The target is a pentatricopeptide repeat-containing protein.

Target sequence: MNEQVQPNPVTFLSLLSACSHSGLVTEGCNIFYSMKWGFGIEPGLDHHTCMVDLLGRNGMLNEALAIILKMIVLPDSRIWGALLSASRVYGNRRFGEYAAERLLELEPHNAGYYTLLSNIKASVGSWNEVEELRRMMSEKDLKKKPGWSCIEVNGVIQGFVSGDISHTESEELGLLHGVGESI

Starting minibinder sequence: DDKEISKYLGEKLESLIEKYKNSKDPDEKERIKEQFLQVLGEYAKLAKKTKDFDITDAVKFFNKFIKVQR

The predicted pose of the binder on its target:
């Protein structure tokens, strides 16, 4: 009579997705936490990713990270990418850096993540870490992509720099960088 | 008629919320909770299929149920 009655995890995902697209943060949180504590259904990776998207779209980056850190299943590149994307939108360098580091741990041969992280650390003068990242790239023989996706990296860098008042003049530096010798 | 089915399911959801609120029997409350989730799943499926009404109405029903669970 009741063996098929439990809610389909897809139903909860549909509800969470609706909350994310409508900006219903309180409602989404209520649904998400009630899955386990009200209905005995462990939220999956998709449900956690939807919560990160909801919270990230609303600038709640600390709360989004907390979702990731508390999940029982292992985070993957998709959910860390969601945090990175939200961090870029809100210009939060620290969360972007943290997410990029987790992505690099998951994909240690992804030259793009090394380049992205190196550029973030260079933008704040962390030159020891820049050199360490470059050394790690060399050890893994990743230097053979000199034309790495500048649009991808520049988009992230410009997002973080735009959120930093001390770098208001970064547009002038961007003009110098765009002289065309560095690609 | 998907519009009539939607109305029926919504009325059923409201009825189940009220029954849950007024029940004092833990076993009955658990049965009502299971029925509510089943009907809500059908409501959400219909909402996605027809595009005639907003799936956020399903969110509203869910929140009403959680509120009376306390």
């Amino acid at each position: 009579m009741n063996e098929q009655v439990q809610p389909n995890p897809v139903t909860f995902l549909s509800l969470l997705s609706a909350c994310s697209h409508s900006g219903l943060v309180t409602e989404g949180c209520n649904i998400f936490y009630s899955m386990k504590w009200g209905f005995g259904i462990e939220p999956g990776l998709d449900h956690h990713t939807c919560m990160v998207d909801l919270l990230g779209r609303n600038g709640m980056l600390n709360e989004a990270l907390a979702i990731i850190l508390k999940m029982i299943v292992l985070p993957d590149s998709r959910i860390w990418g969601a945090l990175l994307s939200a961090s870029r939108v809100y210009g939060n360098r620290r969360f972007g850096e943290y997410a990029a580091e987790r992505l690099l741990e998951l994909e240690p041969h992804n030259a793009g993540y090394y380049t992205l992280l190196s550029n973030i650390k260079a933008s704040v003068g962390s030159w020891n870490e820049v050199e360490e990242l470059r050394r790690m790239m060399s050890e893994k023989d990743l230097k053979k992509k000199p034309g790495w996706s500048c649009i991808e990296v520049n988009g992230v860098i410009q997002g973080f720099v735009s959120g930093d008042i001390s770098h208001t003049e970064s547009e002038e530096l961007g003009l110098l960088h765009g002289v065309g010798e560095s690609i | 008629d998907d519009k009539e089915i939607s109305k029926y399911l919504g009325e059923k959801l409201e009825s189940l919320i009220e029954k849950y609120k007024n029940s004092k029997d833990p076993d009955e409350k658990e049965r009502i909770k299971e029925q509510f989730l089943q009907v809500l799943g059908e409501y959400a499926k219909l909402a996605k299929k027809t595009k005639d009404f907003d799936i956020t109405d399903a969110v509203k029903f869910f929140n009403k149920f959680i509120k009376v669970q306390r």

All structures and binding changes described here are computed predictions, and none has been checked by measurement.

Q: What is the expected effect of replacing E to R at position 34 and L to M at position 37 of the starting binder?

A: Predicted binding improves, and this variant becomes the incumbent, the design that subsequent replacements build on. Both positions lie in helix 2. E34 has no steady partner, whereas R34 rests against target V5. L37 meets only target F39, while the longer, flexible M37 also reaches target P7 and F12. Binder F65 loses its contact with F39. Wider nonpolar coverage may explain the gain, but neither replacement can be credited alone.

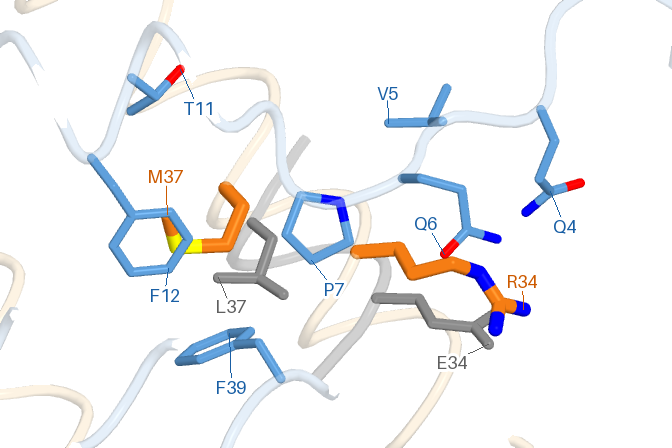
E to R at position 34 and L to M at position 37 near target V5, P7, F12 and F39, with old side chains gray, new ones orange and target residues blue. These views use one predicted model apiece and draw its polar contacts as dashes; the text goes by what most predictions agree on, which may be fewer bonds.

Q: Should V to A at position 59 go into the design?

A: No; it is predicted to undermine binding severely. From helix 3, V59 nestles among target L15, C19, E27 and I31. With alanine, no reliable bound arrangement emerges, perhaps because the smaller side chain leaves a gap in this mostly nonpolar patch.

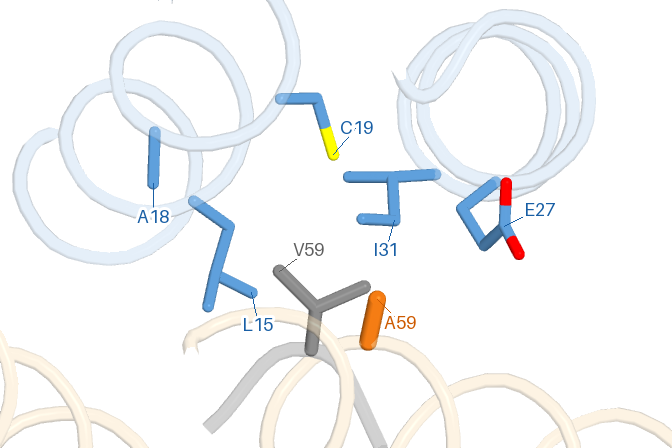
V to A at position 59, with target L15, A18, C19, E27 and I31.

Q: Is Y in place of F at position 62 expected to keep, gain or lose binding?

A: It is expected to lose binding. F62, in helix 3, contacts target F12, L15, I31, S34 and F39. Tyrosine keeps the nonpolar partners and forms a hydrogen bond to S34. That bond may not repay the cost of moving a hydroxyl from water into such oily surroundings.

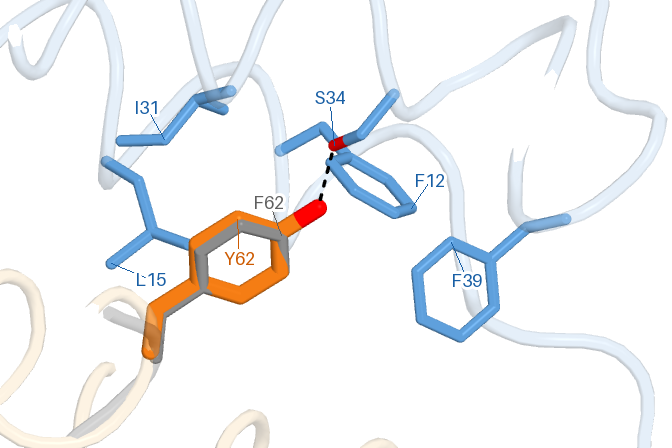
F to Y at position 62, with target F12, L15, I31, S34 and F39.

Q: My colleague thinks L to E at position 40 weakens binding relative to the incumbent. Do the predictions agree?

A: Yes, the predicted loss is large. L40 in helix 2 only grazes target T11 and L15, yet the glutamate variant cannot be placed with confidence. A charge may be poorly tolerated beside this surface, or may disturb the binder's own packing.

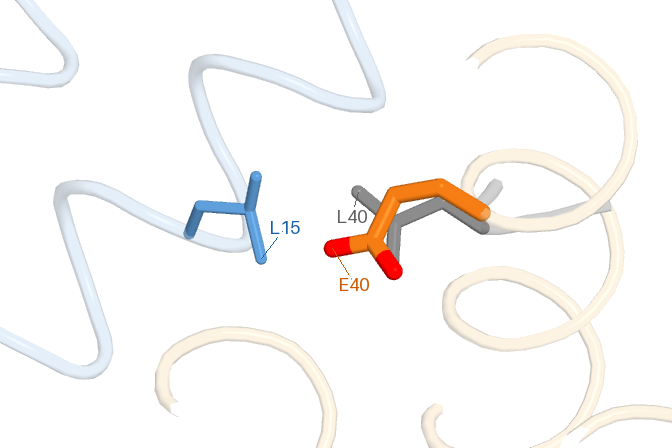
L to E at position 40, beside target L15.

Q: What outcome is expected from I to F at position 66?

A: Computed binding improves, making this the new incumbent. I66, late in helix 3, just brushes target F39, whereas F66 lies against target N30. Meanwhile, binder V59 loses target I31 and binder F62 loses target F39. A broad ring against the asparagine may outweigh those losses.

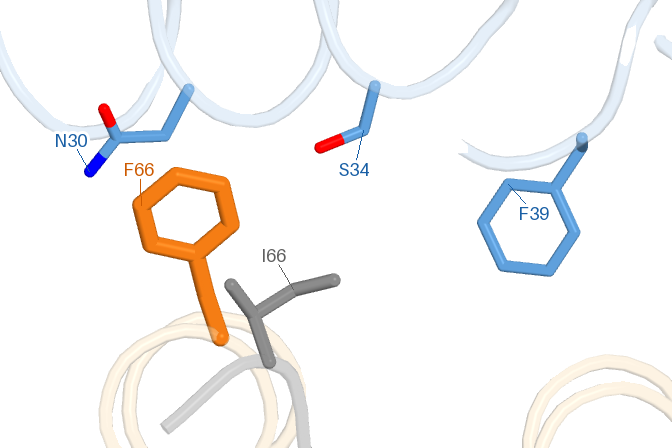
I to F at position 66, with target N30, S34 and F39.

Q: Should Q to H at position 38 and F to L at position 66 be adopted together?

A: No; the pair weakens modelled binding. Q38 in helix 2 lightly touches target V5, while H38 has no steady partner. L66 contacts target N30 and S34, and the contacts lost in the previous round return. Added contacts therefore do not guarantee a better design. Losing the ring may matter, but this round cannot separate the replacements.

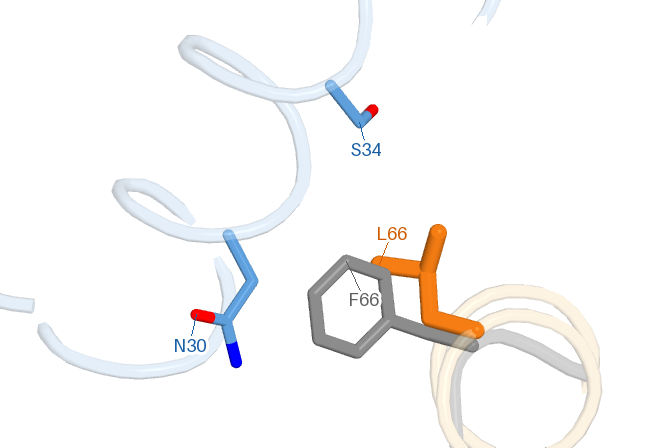
F to L at position 66, with target N30 and S34.

Q: Would V to I at position 59 keep, gain or lose binding?

A: It is predicted to lose binding. V59 touches target L15, C19 and E27, and isoleucine trades L15 for I31. Since alanine also fares badly, the site seems to prefer valine's size and shape.

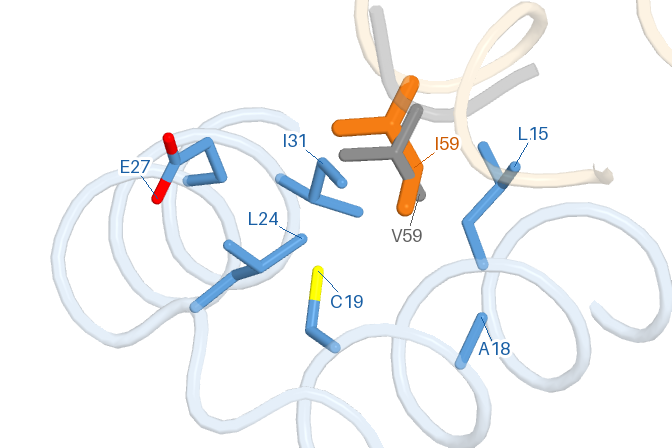
V to I at position 59, with target L15, C19, E27 and I31.

Q: Is my colleague right to expect poorer binding from F to M at position 62?

A: Yes, predicted binding is far poorer. In the incumbent, F62 presses against target L15 and I31, while methionine yields no dependable complex. Together with the tyrosine result, this suggests a need for a rigid, wholly nonpolar ring.

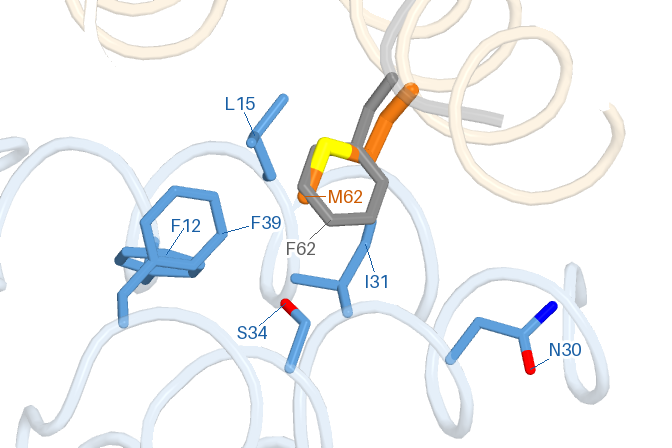
F to M at position 62, with target F12, L15, I31 and S34.

Q: How are K to M at position 48 and F to K at position 66 expected to compare with the incumbent?

A: Together they greatly impair predicted binding. K48 in helix 2 skims target S14 and F66 rests on target N30, but the variant's placement is uncertain. It loses an amine near the serine and swaps a ring for a flexible, charged chain, and either could be responsible.

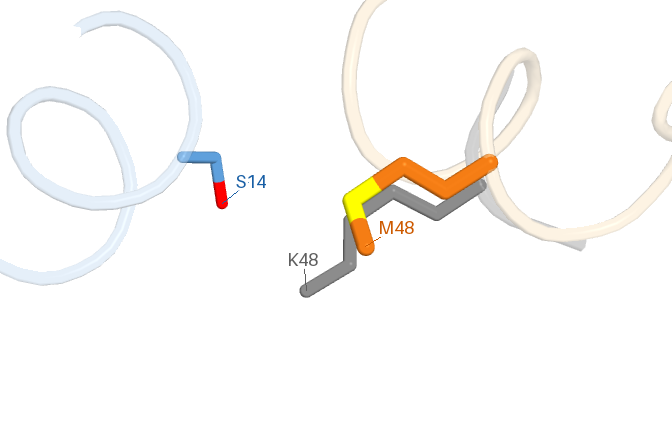
K to M at position 48 near target S14, with the variant laid onto the earlier design's pose.

Q: Should V to A at position 59 and N to G at position 63 be carried forward?

A: No; computed binding falls sharply. V59 contacts target L15, C19 and E27, and its helix 3 neighbor N63 also meets E27. The variant has no trustworthy bound structure. Glycine can destabilize a helix, but the alanine alone is very damaging in an earlier round, so glycine's share is unknown.

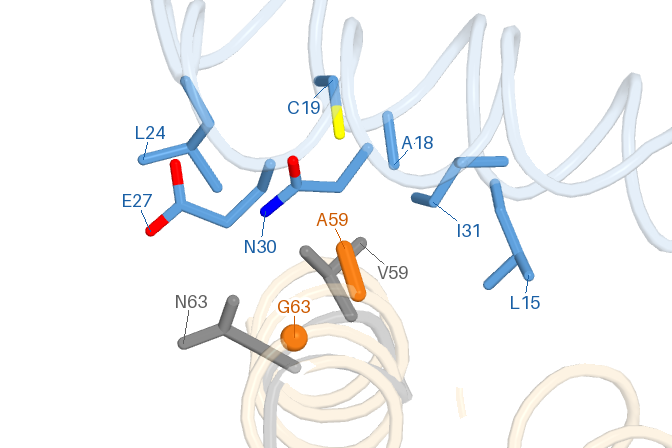
V to A at position 59 and N to G at position 63, with target L15, C19, E27 and N30.

Q: Could you tell me whether K to L at position 33 is expected to keep, gain or lose binding?

A: A large loss is expected. K33 in helix 2 lies along target F39 and hydrogen bonds to the backbone of target G38. Leucine is nonpolar like the lysine stem but cannot make that bond, which may be why no convincing complex appears.

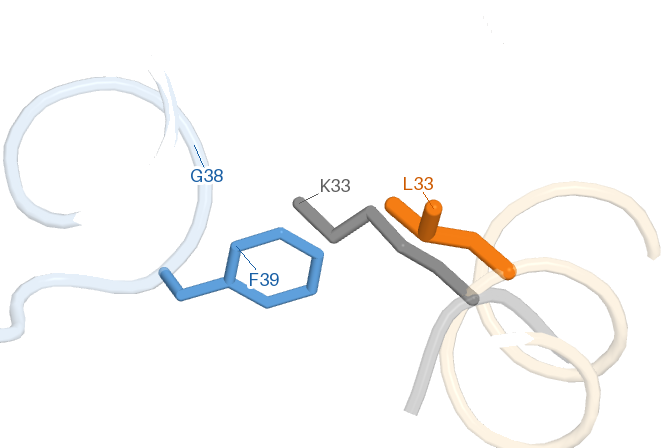
K to L at position 33, with target G38 and F39.

Q: Is it true, as my colleague suspects, that F to Y at position 66 makes binding poorer?

A: No, it is predicted to bind more strongly and becomes the incumbent. Both rings sit against target N30, so the contacts do not explain the gain. The hydroxyl may suit this polar neighborhood better than it suits the oily one around binder position 62.

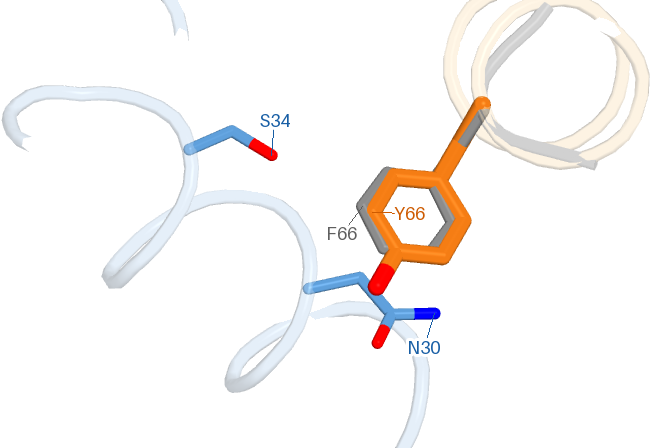
F to Y at position 66, with target N30 and S34.

Q: What is the expected result of K to Y at position 33?

A: Modelled binding is heavily impaired, and the binder cannot be positioned reliably. Tyrosine can donate a hydrogen bond, but its stiff ring may be unable to reach the target G38 backbone while lying on target F39, as lysine does. Like leucine, it also removes the positive charge.

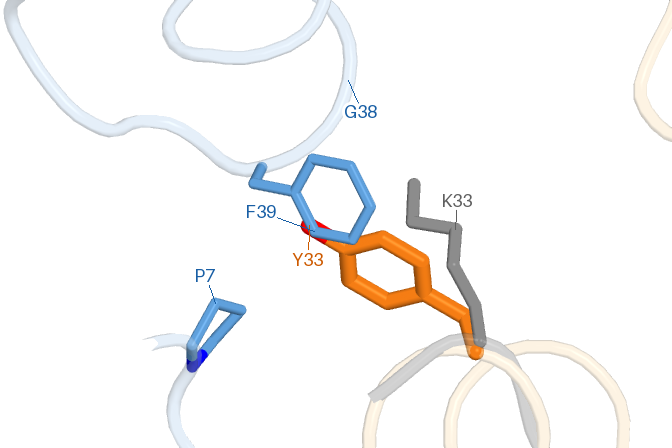
K to Y at position 33 near target P7, G38 and F39, with the variant laid onto the earlier design's pose.

Q: Should K to Y at position 49 join the design?

A: It is optional; predicted binding is about the same, and the incumbent stays. Neither side chain at this helix 2 position steadily engages the target.

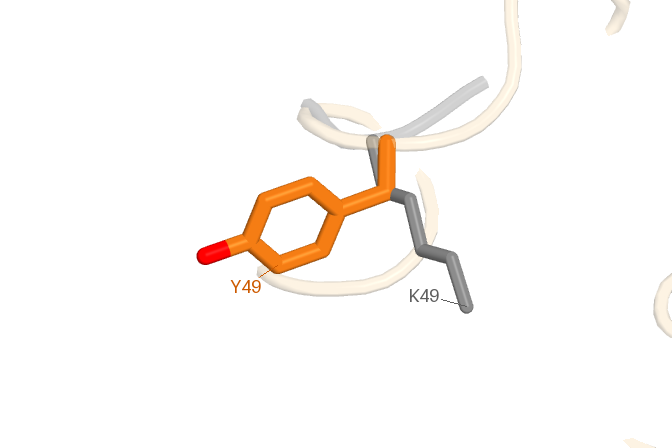
K to Y at position 49, with no target residue close enough to draw.

Q: Does V to A at position 68 keep, gain or lose binding?

A: It is expected to keep it. This site at the end of helix 3 has no lasting target contact before or after, so trimming it probably costs little. The incumbent retains valine.

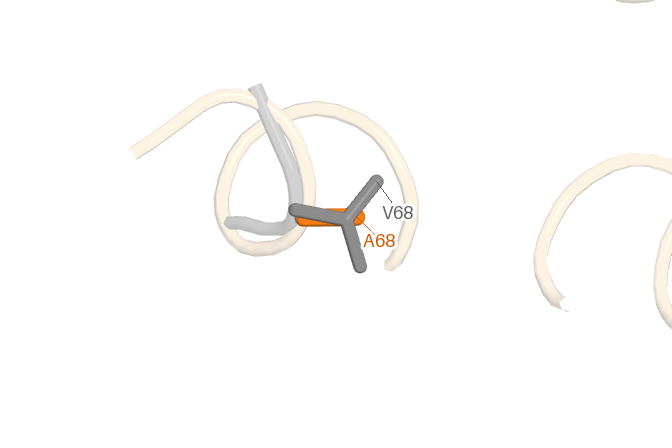
V to A at position 68, with no target residue within drawing range.

Q: My colleague expects D to Y at position 57 to weaken binding. What is your view?

A: Predicted binding is comparable, and the incumbent stands. Although helix 3 supplies much of the interface, neither D57 nor Y57 makes steady contact with the target.

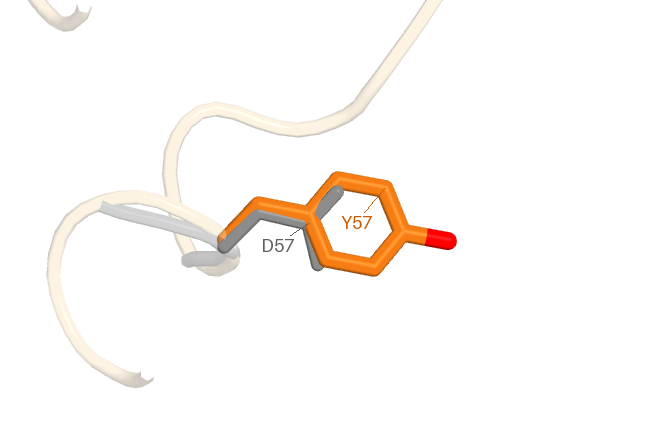
D to Y at position 57, with no target residue near enough to show.

Q: What binding outcome is expected for M to Q at position 37?

A: It is predicted to be far worse than the incumbent. M37 fits against target P7, F12 and F39, while glutamine leaves the bound arrangement unresolved. The side chains are similar in length, so the likely problem is a polar amide in a nonpolar patch.

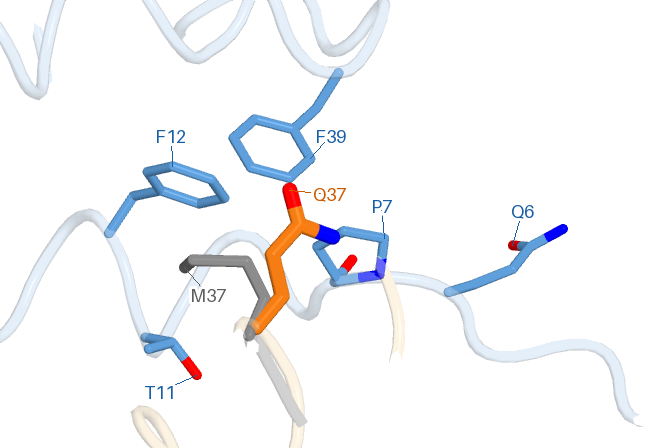
M to Q at position 37 near target P7, F12 and F39, with the variant laid onto the earlier design's pose.

The best design overall is: DDKEISKYLGEKLESLIEKYKNSKDPDEKERIKRQFMQVLGEYAKLAKKTKDFDITDAVKFFNKFYKVQR

It carries E to R at position 34, L to M at position 37 and I to Y at position 66, by way of F. Its modelled interface is confident, and it is predicted to bind far better than the start.

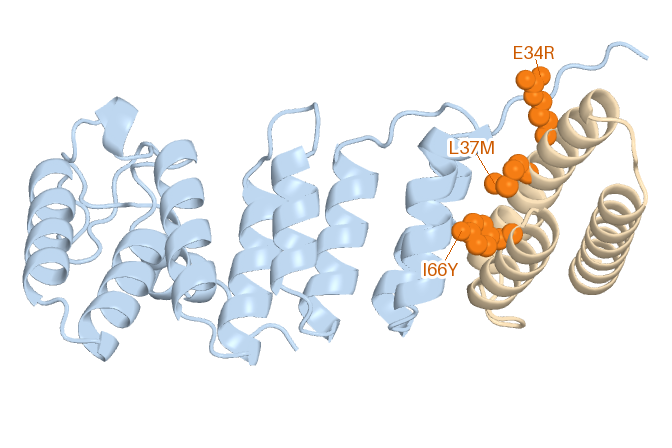
The final complex, with the target pale blue, the binder pale orange and side chains that differ from the start as orange spheres.

Against this target, the predictions favor a closely fitted nonpolar center with polar groups at its edges. On binder helix 2, that means lysine at 33 for the target G38 backbone and F39, methionine at 37 for target P7, F12 and F39, and leucine rather than a charge at 40. In the final model, binder Q38 also rests on target V5 and binder K48 hydrogen bonds to target S14, though neither is tested alone. The value of binder R34, which ends without a steady contact, is unresolved.

On helix 3, the predictions favor valine at 59 against target L15, C19 and E27, phenylalanine at 62 against target L15, I31 and S34, and an aromatic ring at 66, preferably tyrosine, against target N30. Binder I55 and N63 add contacts with target A18 and E27, respectively, while binder positions 49, 57 and 68 tolerate the replacements tried. The changes to avoid are resizing 59, removing the ring or lysine at 62 or 33, respectively, and adding polarity at 37, 40 or 62.